# Substitutions at a nanobody interface with ENPP4

The starting design was a 121-residue nanobody modelled against the human ectonucleotide pyrophosphatase/phosphodiesterase ENPP4, with all three complementarity-determining regions (CDRs) touching the target.

Target sequence: LPPKLLLVSFDGFRADYLKNYEFPHLQNFIKEGVLVEHVKNVFITKTFPNHYSIVTGLYEESHGIVANSMYDAVTKKHFSDSNDKDPFWWNEAVPIWVTNQLQENRSSAAAMWPGTDVPIHDTISSYFMNYNSSVSFEERLNNITMWLNNSNPPVTFATLYWEEPDASGHKYGPEDKENMSRVLKKIDDLIGDLVQRLKMLGLWENLNVIITSDHGMTQCSQDRLINLDSCIDHSYYTLIDLSPVAAILPKINRTEVYNKLKNCSPHMNVYLKEDIPNRFYYQHNDRIQPIILVADEGWTIVLNESSQKLGDHGYDNSLPSMHPFLAAHGPAFHKGYKHSTINIVDIYPMMCHILGLKPHPNNGTFGHTKCLLVDQWCI

Starting nanobody: EVQLVESGGGVVQPGRSLRLSCAASGFTFSRYAMHWVRQAPGKGLEWIGSIWHRDYTFYNPSLKSLVTISRDDSTNTLYLQMNSLRAEDTAIYYCARHVWGDARTSSFDYWGKGTLVTVSS

A model of the two together, with the target as the first chain:
Amino acid sequence: LPPKLLLVSFDGFRADYLKNYEFPHLQNFIKEGVLVEHVKNVFITKTFPNHYSIVTGLYEESHGIVANSMYDAVTKKHFSDSNDKDPFWWNEAVPIWVTNQLQENRSSAAAMWPGTDVPIHDTISSYFMNYNSSVSFEERLNNITMWLNNSNPPVTFATLYWEEPDASGHKYGPEDKENMSRVLKKIDDLIGDLVQRLKMLGLWENLNVIITSDHGMTQCSQDRLINLDSCIDHSYYTLIDLSPVAAILPKINRTEVYNKLKNCSPHMNVYLKEDIPNRFYYQHNDRIQPIILVADEGWTIVLNESSQKLGDHGYDNSLPSMHPFLAAHGPAFHKGYKHSTINIVDIYPMMCHILGLKPHPNNGTFGHTKCLLVDQWCI
Amino acid sequence: EVQLVESGGGVVQPGRSLRLSCAASGFTFSRYAMHWVRQAPGKGLEWIGSIWHRDYTFYNPSLKSLVTISRDDSTNTLYLQMNSLRAEDTAIYYCARHVWGDARTSSFDYWGKGTLVTVSS
Repeated sequence: LPPKLLLVSFDGFRADYLKNYEFPHLQNFIKEGVLVEHVKNVFITKTFPNHYSIVTGLYEESHGIVANSMYDAVTKKHFSDSNDKDPFWWNEAVPIWVTNQLQENRSSAAAMWPGTDVPIHDTISSYFMNYNSSVSFEERLNNITMWLNNSNPPVTFATLYWEEPDASGHKYGPEDKENMSRVLKKIDDLIGDLVQRLKMLGLWENLNVIITSDHGMTQCSQDRLINLDSCIDHSYYTLIDLSPVAAILPKINRTEVYNKLKNCSPHMNVYLKEDIPNRFYYQHNDRIQPIILVADEGWTIVLNESSQKLGDHGYDNSLPSMHPFLAAHGPAFHKGYKHSTINIVDIYPMMCHILGLKPHPNNGTFGHTKCLLVDQWCI
Repeated sequence: EVQLVESGGGVVQPGRSLRLSCAASGFTFSRYAMHWVRQAPGKGLEWIGSIWHRDYTFYNPSLKSLVTISRDDSTNTLYLQMNSLRAEDTAIYYCARHVWGDARTSSFDYWGKGTLVTVSS
């Protein structure tokens, strides 16, 4: 039987939620499998970039989804959450579901994972859902399990995406113990439902399951606002993205715009593109704008108004608050093993190994994850 | 205070055209991308399209030939022109202000109350 893998993301699941809240179902999943306590994600620490990094093993500059909002000056195209379907944006890399589906006698399935309702390199999963946030977790799970159990050629790779706890993290902030406890309990119940459904359908024993996330969440405050309009007249630039990493396309001389911004706030770093720190791996793509502004953790860049967000992400990927976790269970994984840290780009070559796929060139290091796997020597 | 007020809804016959308006106040309208979104009875939200500035519009591919979004920054007004209306276009139509940088979980920070369009003979 070909190996099978289900990749699940709960958006915005900060790694230390595991220590600070109770997850009986997730803890049982981990007890019988593996845990990676911190996953160092890619900069910027936003949803679309990091979900694509998981499935391509590439830094954002290499896979081309460099932010949740992007602009291409040559084609005049704009990318956003509500305008994400043009293959132009996604075609700079080959995600694992494309590689998997092109194998003889294999197919891929997707329930809402970013990019899976777009034909990439003229290939879309045989089974997918068009994105719709109103579709319940139960319906997403019903479709995924139906496809895993009843498809010909068989579904060997499947993805499942859920919007929480990210949505609630933005609304309440991660420090709101009462509301976040309620939200995270619900997520744990959904994980319990997932495991129970897989057991009832006879899938559990032979399916590898990864539960992970794209980023964490940090607390914001009305006391920590950076008013961009106080620093520079809006006529001098086109705004491509705002907070916490603003993307600035100058309408006048770039150095002039930079000089107006560089002393705007002590809580914000201003970078010319060539001066972006090398550790971000965030420079070598035309979709990265000539100037970016990077707010300090918990600070919000605004356009002369208050912010409605009580929590946010997108900050420096060295910040522990930006890091998700990874848990996994299945025949490929050890039982009861805990690992401290991997890079989010390491998930891709590990998944390729589990599925017997040849990985495309990527930024991941298989050696970082080999201790999770039963078929590897851990050194 | 940010406010968005839609108008122009009503009952219209199939095959006809309708223009919706959204009056915006309480913010610098010209600085924000704006969206139209609709919700048919018993269905989820469907994004229609967005306008970033007068010359930059983007549309749901399934609706691209049927709708036109425009804005007048001097009157702080967003428009939706709908042509060749069909029964399936019956919905509450909302204008919404773009939220910078968010994806999947919070795409809009302010919404209007909506205006109902009913397409029936």

Numbering is sequential along each chain and follows no antibody scheme. All structures and effects on binding were computed, not measured.

In CDR1, Arg31 formed a salt bridge with target Asp229. The CDR2 aromatics Trp52, Tyr56 and Phe58 lay along target Lys76 to His78. In CDR3, Trp100 rested on target Leu239 to Leu242, while salt bridges joined Arg97 to target Glu305, Asp102 to target Lys309, and Arg104 to target Asp81 and Asp84. Each mutant was made from, and compared with, the best design so far, termed the baseline.

## Asp102→Met/Ala103→Lys

The predicted effect of Asp102→Met/Ala103→Lys was reduced target engagement. In the baseline, Asp102 paired with target Lys309, and Ala103 nestled against target Phe48, Asn68 and Asp81. The mutant could not be placed reliably, so a lost charge pair and crowding by lysine were only possible explanations.

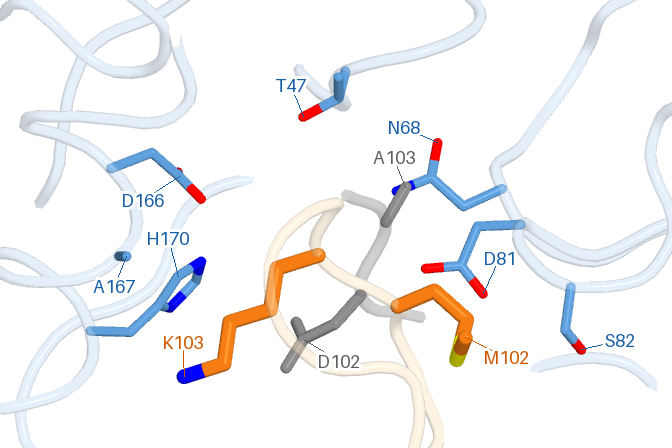
Asp102→Met/Ala103→Lys, with old side chains in gray, new ones in orange and target residues, including Asn68, Asp81 and His170, in blue. The close-ups each come from a single predicted structure, whose polar contacts are dashed; a bond that most other predictions lack is treated as absent in the text.

## Asp102→Tyr/Thr105→Tyr

Once Asp102→Tyr/Thr105→Tyr was in the sequence, predicted affinity was lower. Thr105 had touched target Glu163 and Ala167 and hydrogen-bonded to target Asp166. Aromatic rings may have fitted poorly in place of short polar side chains, but no dependable binding geometry emerged to show this.

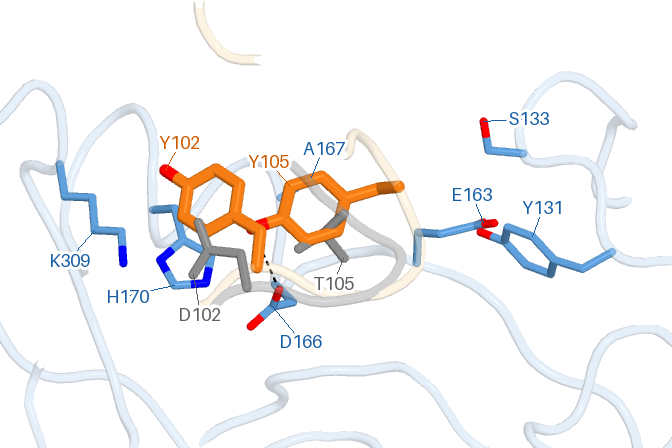
Asp102→Tyr/Thr105→Tyr with target Glu163, Asp166, Ala167 and Lys309.

## Asp102→Met/Ala103→Tyr

Following Asp102→Met/Ala103→Tyr, the modelled complex was less stable, and its arrangement was again uncertain. Like the preceding mutants, this one removed the acid facing target Lys309 while enlarging a nearby binder residue, so the two effects could not be separated. The starting design remained the baseline.

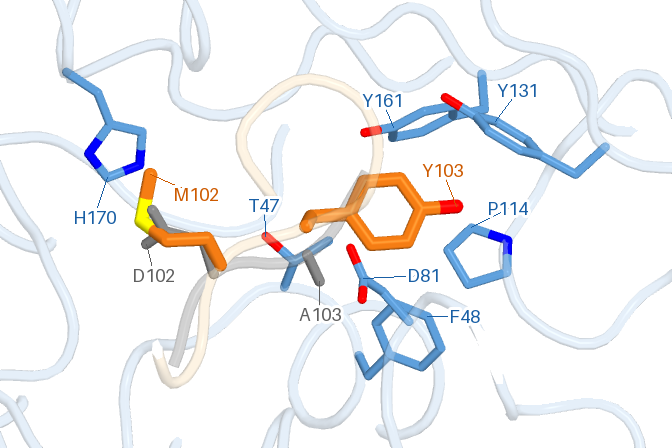
Asp102→Met/Ala103→Tyr with target Phe48, Asp81, Tyr131 and His170.

## Arg54→Asp/Asp102→Glu

Arg54→Asp/Asp102→Glu was predicted to make the nanobody a more potent binder, and both substitutions were carried forward. Arg54 had lacked a consistent partner, whereas Asp54 hydrogen-bonded to target His78. The longer Glu102 kept the salt bridge to target Lys309 and reached target His170 with a hydrogen bond, although it lay near the target acids Asp166 and Asp312. Either substitution could have supplied the gain.

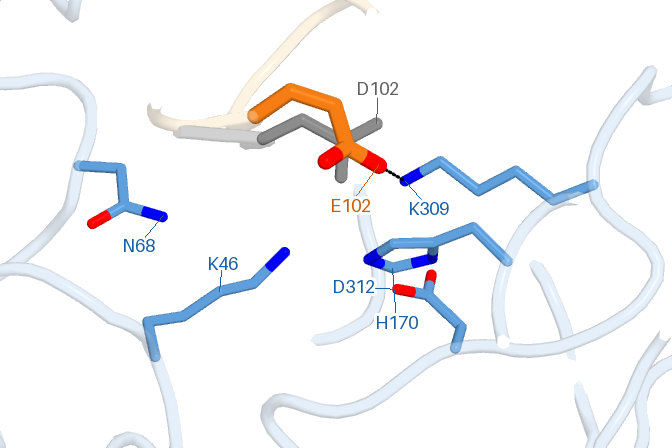
Asp102→Glu with target His170, Lys309 and Asp312.

## Tyr56→Ala

Tyr56→Ala greatly improved predicted target engagement and entered the baseline. The tyrosine had leaned on target His78, whereas alanine only grazed target Lys76 and His78. Elsewhere, Glu102 was no longer close to the like charge of target Asp166, but its hydrogen bond to target His170 disappeared, as did that between Tyr32 and target Glu305. These contacts did not readily explain so large a gain, though removing the ring may have let CDR2 settle more comfortably.

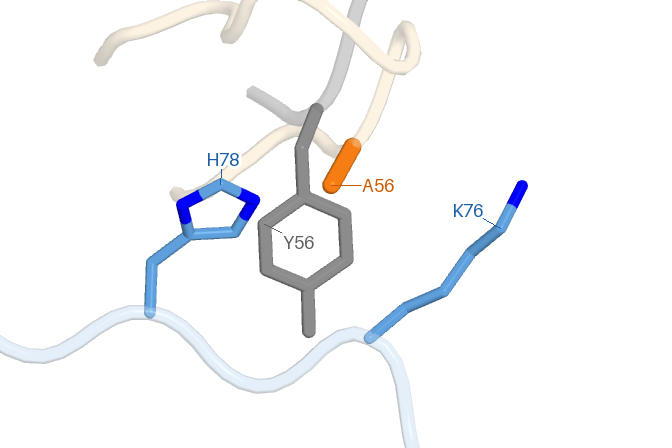
Tyr56→Ala beside target Lys76 and His78.

## Tyr32→Ile

With Tyr32→Ile in place, computed affinity fell, and tyrosine was retained. Tyr32 had brushed target Leu303 and Glu305, while isoleucine reached only Leu303. Binder Thr28 also lost its contact with target His234, although CDR3 gained contacts. The branched side chain may have altered the seating of CDR1, since the direct contacts were too light to explain much.

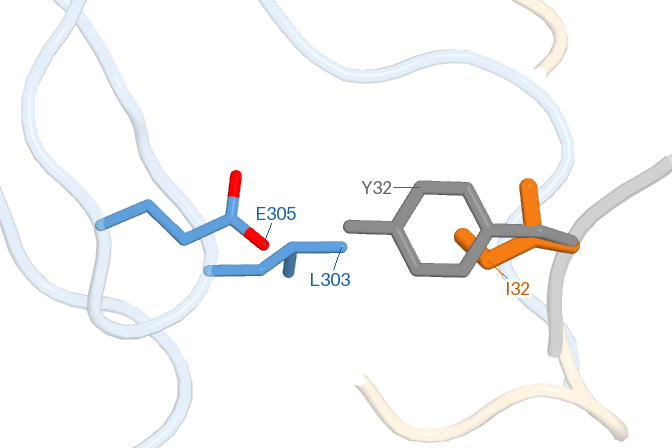
Tyr32→Ile beside target Leu303 and Glu305.

## Phe58→Trp

After Phe58→Trp, the complex was predicted to be less stable, and the mutant was set aside. Phenylalanine had lain against target His78 and Asn83. Tryptophan kept Asn83 but exchanged His78 for Lys77, and the binder's framework residue Trp47 lost contact with target Ser82. The larger ring apparently fitted this surface less well.

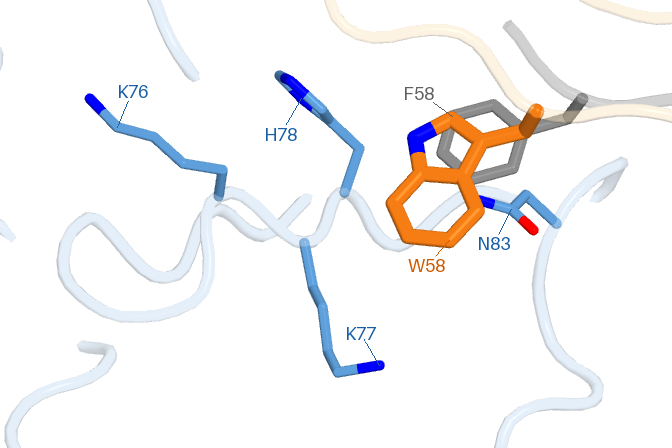
Phe58→Trp with target Lys77, His78 and Asn83.

## Asp54→Asn

Asp54→Asn rendered the nanobody far less potent in predicted binding, so aspartate stayed. In the baseline, Asp54 hydrogen-bonded to target Tyr71 and His78, both of which asparagine scarcely reached. New contacts elsewhere, including a hydrogen bond from His53 to the backbone of target Leu239, did not compensate. Because aspartate and asparagine are nearly equal in size, the loss suggested that this site favored a charged hydrogen-bond acceptor over a neutral amide.

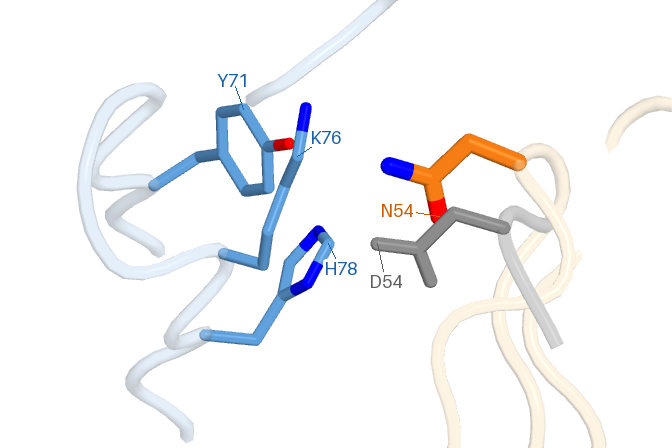
Asp54→Asn with target Tyr71, Lys76 and His78.

## Phe58→Tyr

The computed effect of Phe58→Tyr was improved target engagement, and this mutant became the baseline. Tyrosine preserved the packing against target His78 and Asn83 and added a hydrogen bond to the His78 backbone. Binder Glu102 also ceased to lie near target Asp312. Unlike tryptophan, tyrosine offered a polar group on a ring of unchanged shape, which plausibly accounted for the difference.

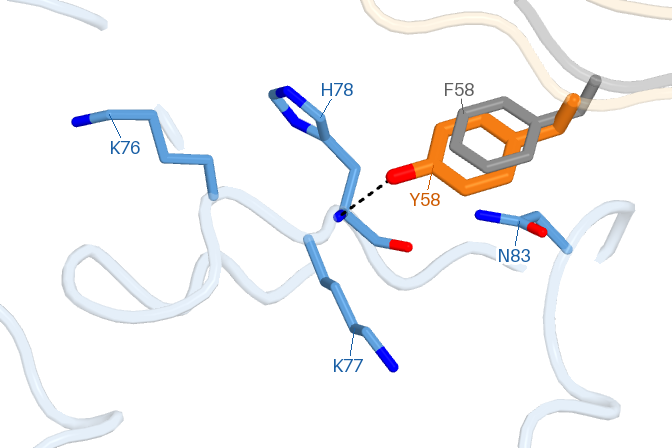
Phe58→Tyr with target Lys77, His78 and Asn83.

## Trp52→His/Trp100→Tyr

Once Trp52→His/Trp100→Tyr was introduced, expected affinity was lower, and neither substitution was kept. His52 gained a hydrogen bond to target His78 but lost the tryptophan's contact with target Ser80. Tyr100 still touched target Leu239 and Asp241, but gave up Leu242, Leu303 and the hydrogen bond to the Leu239 backbone. The smaller rings probably covered the target less fully, though their separate costs were unresolved.

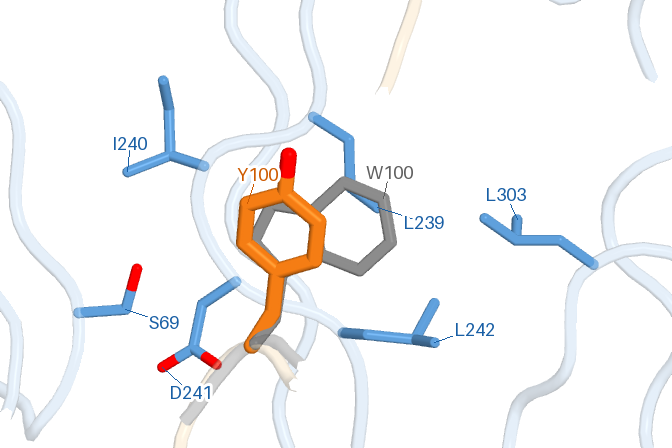
Trp100→Tyr with target Leu239, Asp241, Leu242 and Leu303.

## Gly101→Ser

Following Gly101→Ser, the modelled complex was about as stable as before, and glycine was retained. Its backbone had hydrogen-bonded to target Lys46 and Asn68. Serine kept the Asn68 bond and added others to target Asp241 and the backbone of Leu242 and Ser243. However, the Lys46 bond was lost, along with that from Trp100 to target Leu239, so gains and losses seemed to cancel.

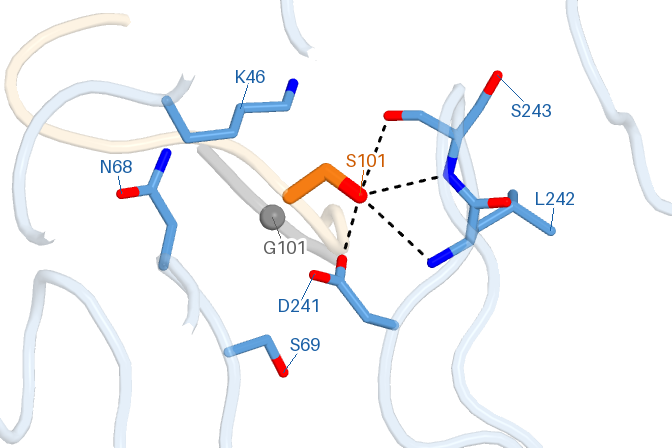
Gly101→Ser with target Lys46, Asn68, Asp241, Leu242 and Ser243.

## Asp109→Gln

Asp109→Gln was predicted to leave the binder about equally potent and was not adopted. Aspartate had sat near the like charge of target Glu305, whereas glutamine rested against target Gln308. Arg104 and Thr105 gained contacts, while Gly101 lost its bond to target Lys46. Any repulsion from Glu305 was presumably mild, or its relief was offset.

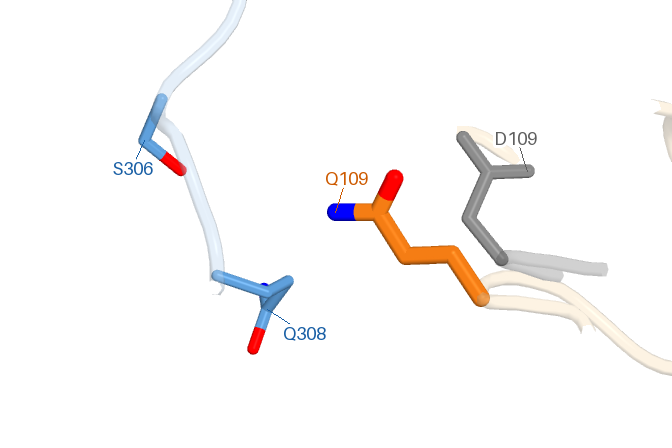
Asp109→Gln beside target Ser306 and Gln308.

## Arg31→Trp/Trp52→Phe

Arg31→Trp/Trp52→Phe reduced predicted target engagement, leaving the baseline unchanged. Trp31 hydrogen-bonded to target His234 and touched Ser235, but lacked the arginine's salt bridge to target Asp229, hydrogen bond to Tyr237 and contact with Leu303. Phe52 kept target His78 but lost Ser80. Removing the charge pair was a plausible cost, although the smaller ring at position 52 could also have contributed.

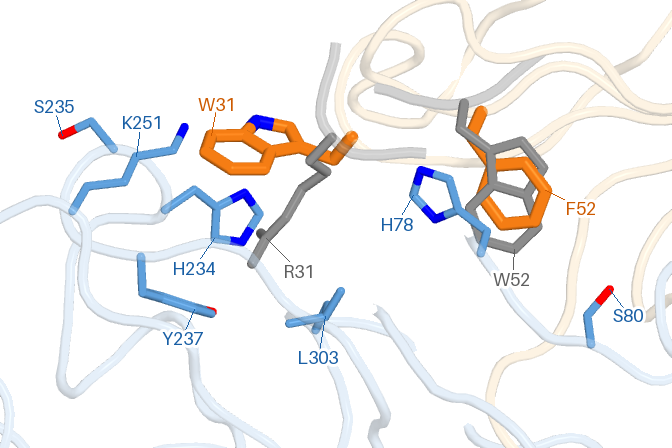
Arg31→Trp/Trp52→Phe with target His78, Ser80, His234, Ser235 and Tyr237.

## Ser50→Asn/Trp52→Tyr

With Ser50→Asn/Trp52→Tyr in the sequence, predicted affinity was essentially unchanged, and the baseline stood. Ser50 had made no persistent contact, whereas Asn50 hydrogen-bonded to target Asn83. Tyr52 remained against target His78 and replaced packing on Ser80 with hydrogen bonds to Ser80 and Asn83. These polar contacts may have made up for the smaller aromatic surface.

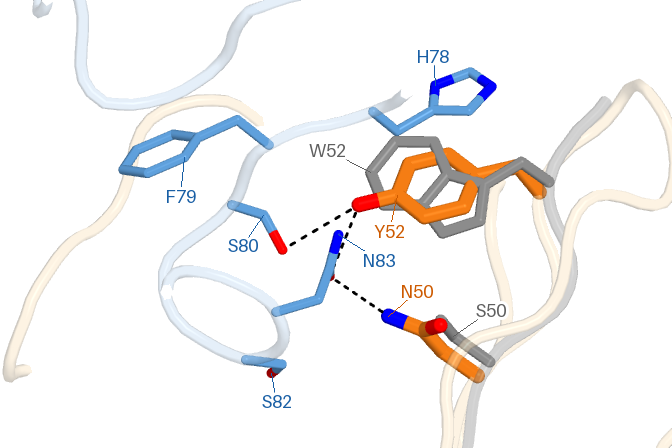
Ser50→Asn/Trp52→Tyr with target His78, Ser80 and Asn83.

## The final design and the target's preferences

The best design carried Arg54→Asp/Tyr56→Ala/Phe58→Tyr/Asp102→Glu. Its interface was modelled with confidence, and its predicted binding was far better than that of the starting design.

Final nanobody: EVQLVESGGGVVQPGRSLRLSCAASGFTFSRYAMHWVRQAPGKGLEWIGSIWHDDATYYNPSLKSLVTISRDDSTNTLYLQMNSLRAEDTAIYYCARHVWGEARTSSFDYWGKGTLVTVSS

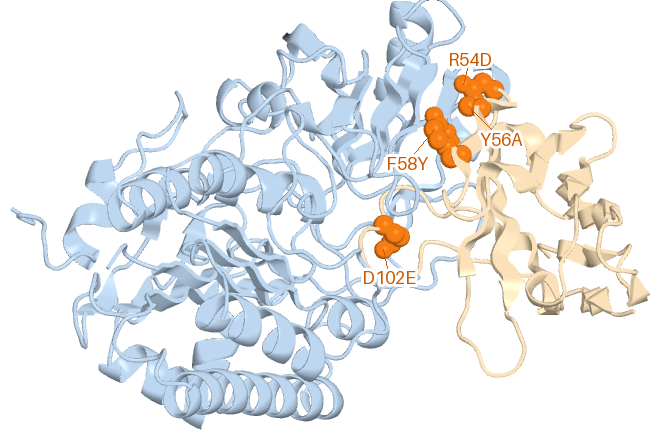
The final complex, with the target in pale blue, the binder in pale orange and the side chains that differ from the start as orange spheres.

The clearest preferences lay in CDR2, around target His78. The predictions favored aspartate at binder position 54, alanine over tyrosine at 56, and at 58 a tyrosine able both to pack and to bond to the target backbone. Position 52 was served by tryptophan, or comparably by tyrosine together with Asn50.

Elsewhere, the favored design matched the target's charges, with Arg31 facing target Asp229, Arg97 facing target Glu305, Arg104 facing target Asp81 and Asp84, and Glu102 facing target Lys309. It also set the broad ring of Trp100 against target Leu239 to Leu242 and the small Ala103 against target Phe48. These assignments rested on modelled contacts or paired substitutions and were therefore less certain.

The predictions argued most strongly against asparagine at 54 and tyrosine at 56, and also against tryptophan at 58 and isoleucine at 32. They disfavored shrinking Trp52 while replacing Arg31 or Trp100, and removing the acid at 102 while enlarging 103 or 105. Extra hydrogen bonds at 101 and a neutral residue at 109 brought no clear predicted benefit, suggesting that a local gain had to be weighed against the contacts it displaced.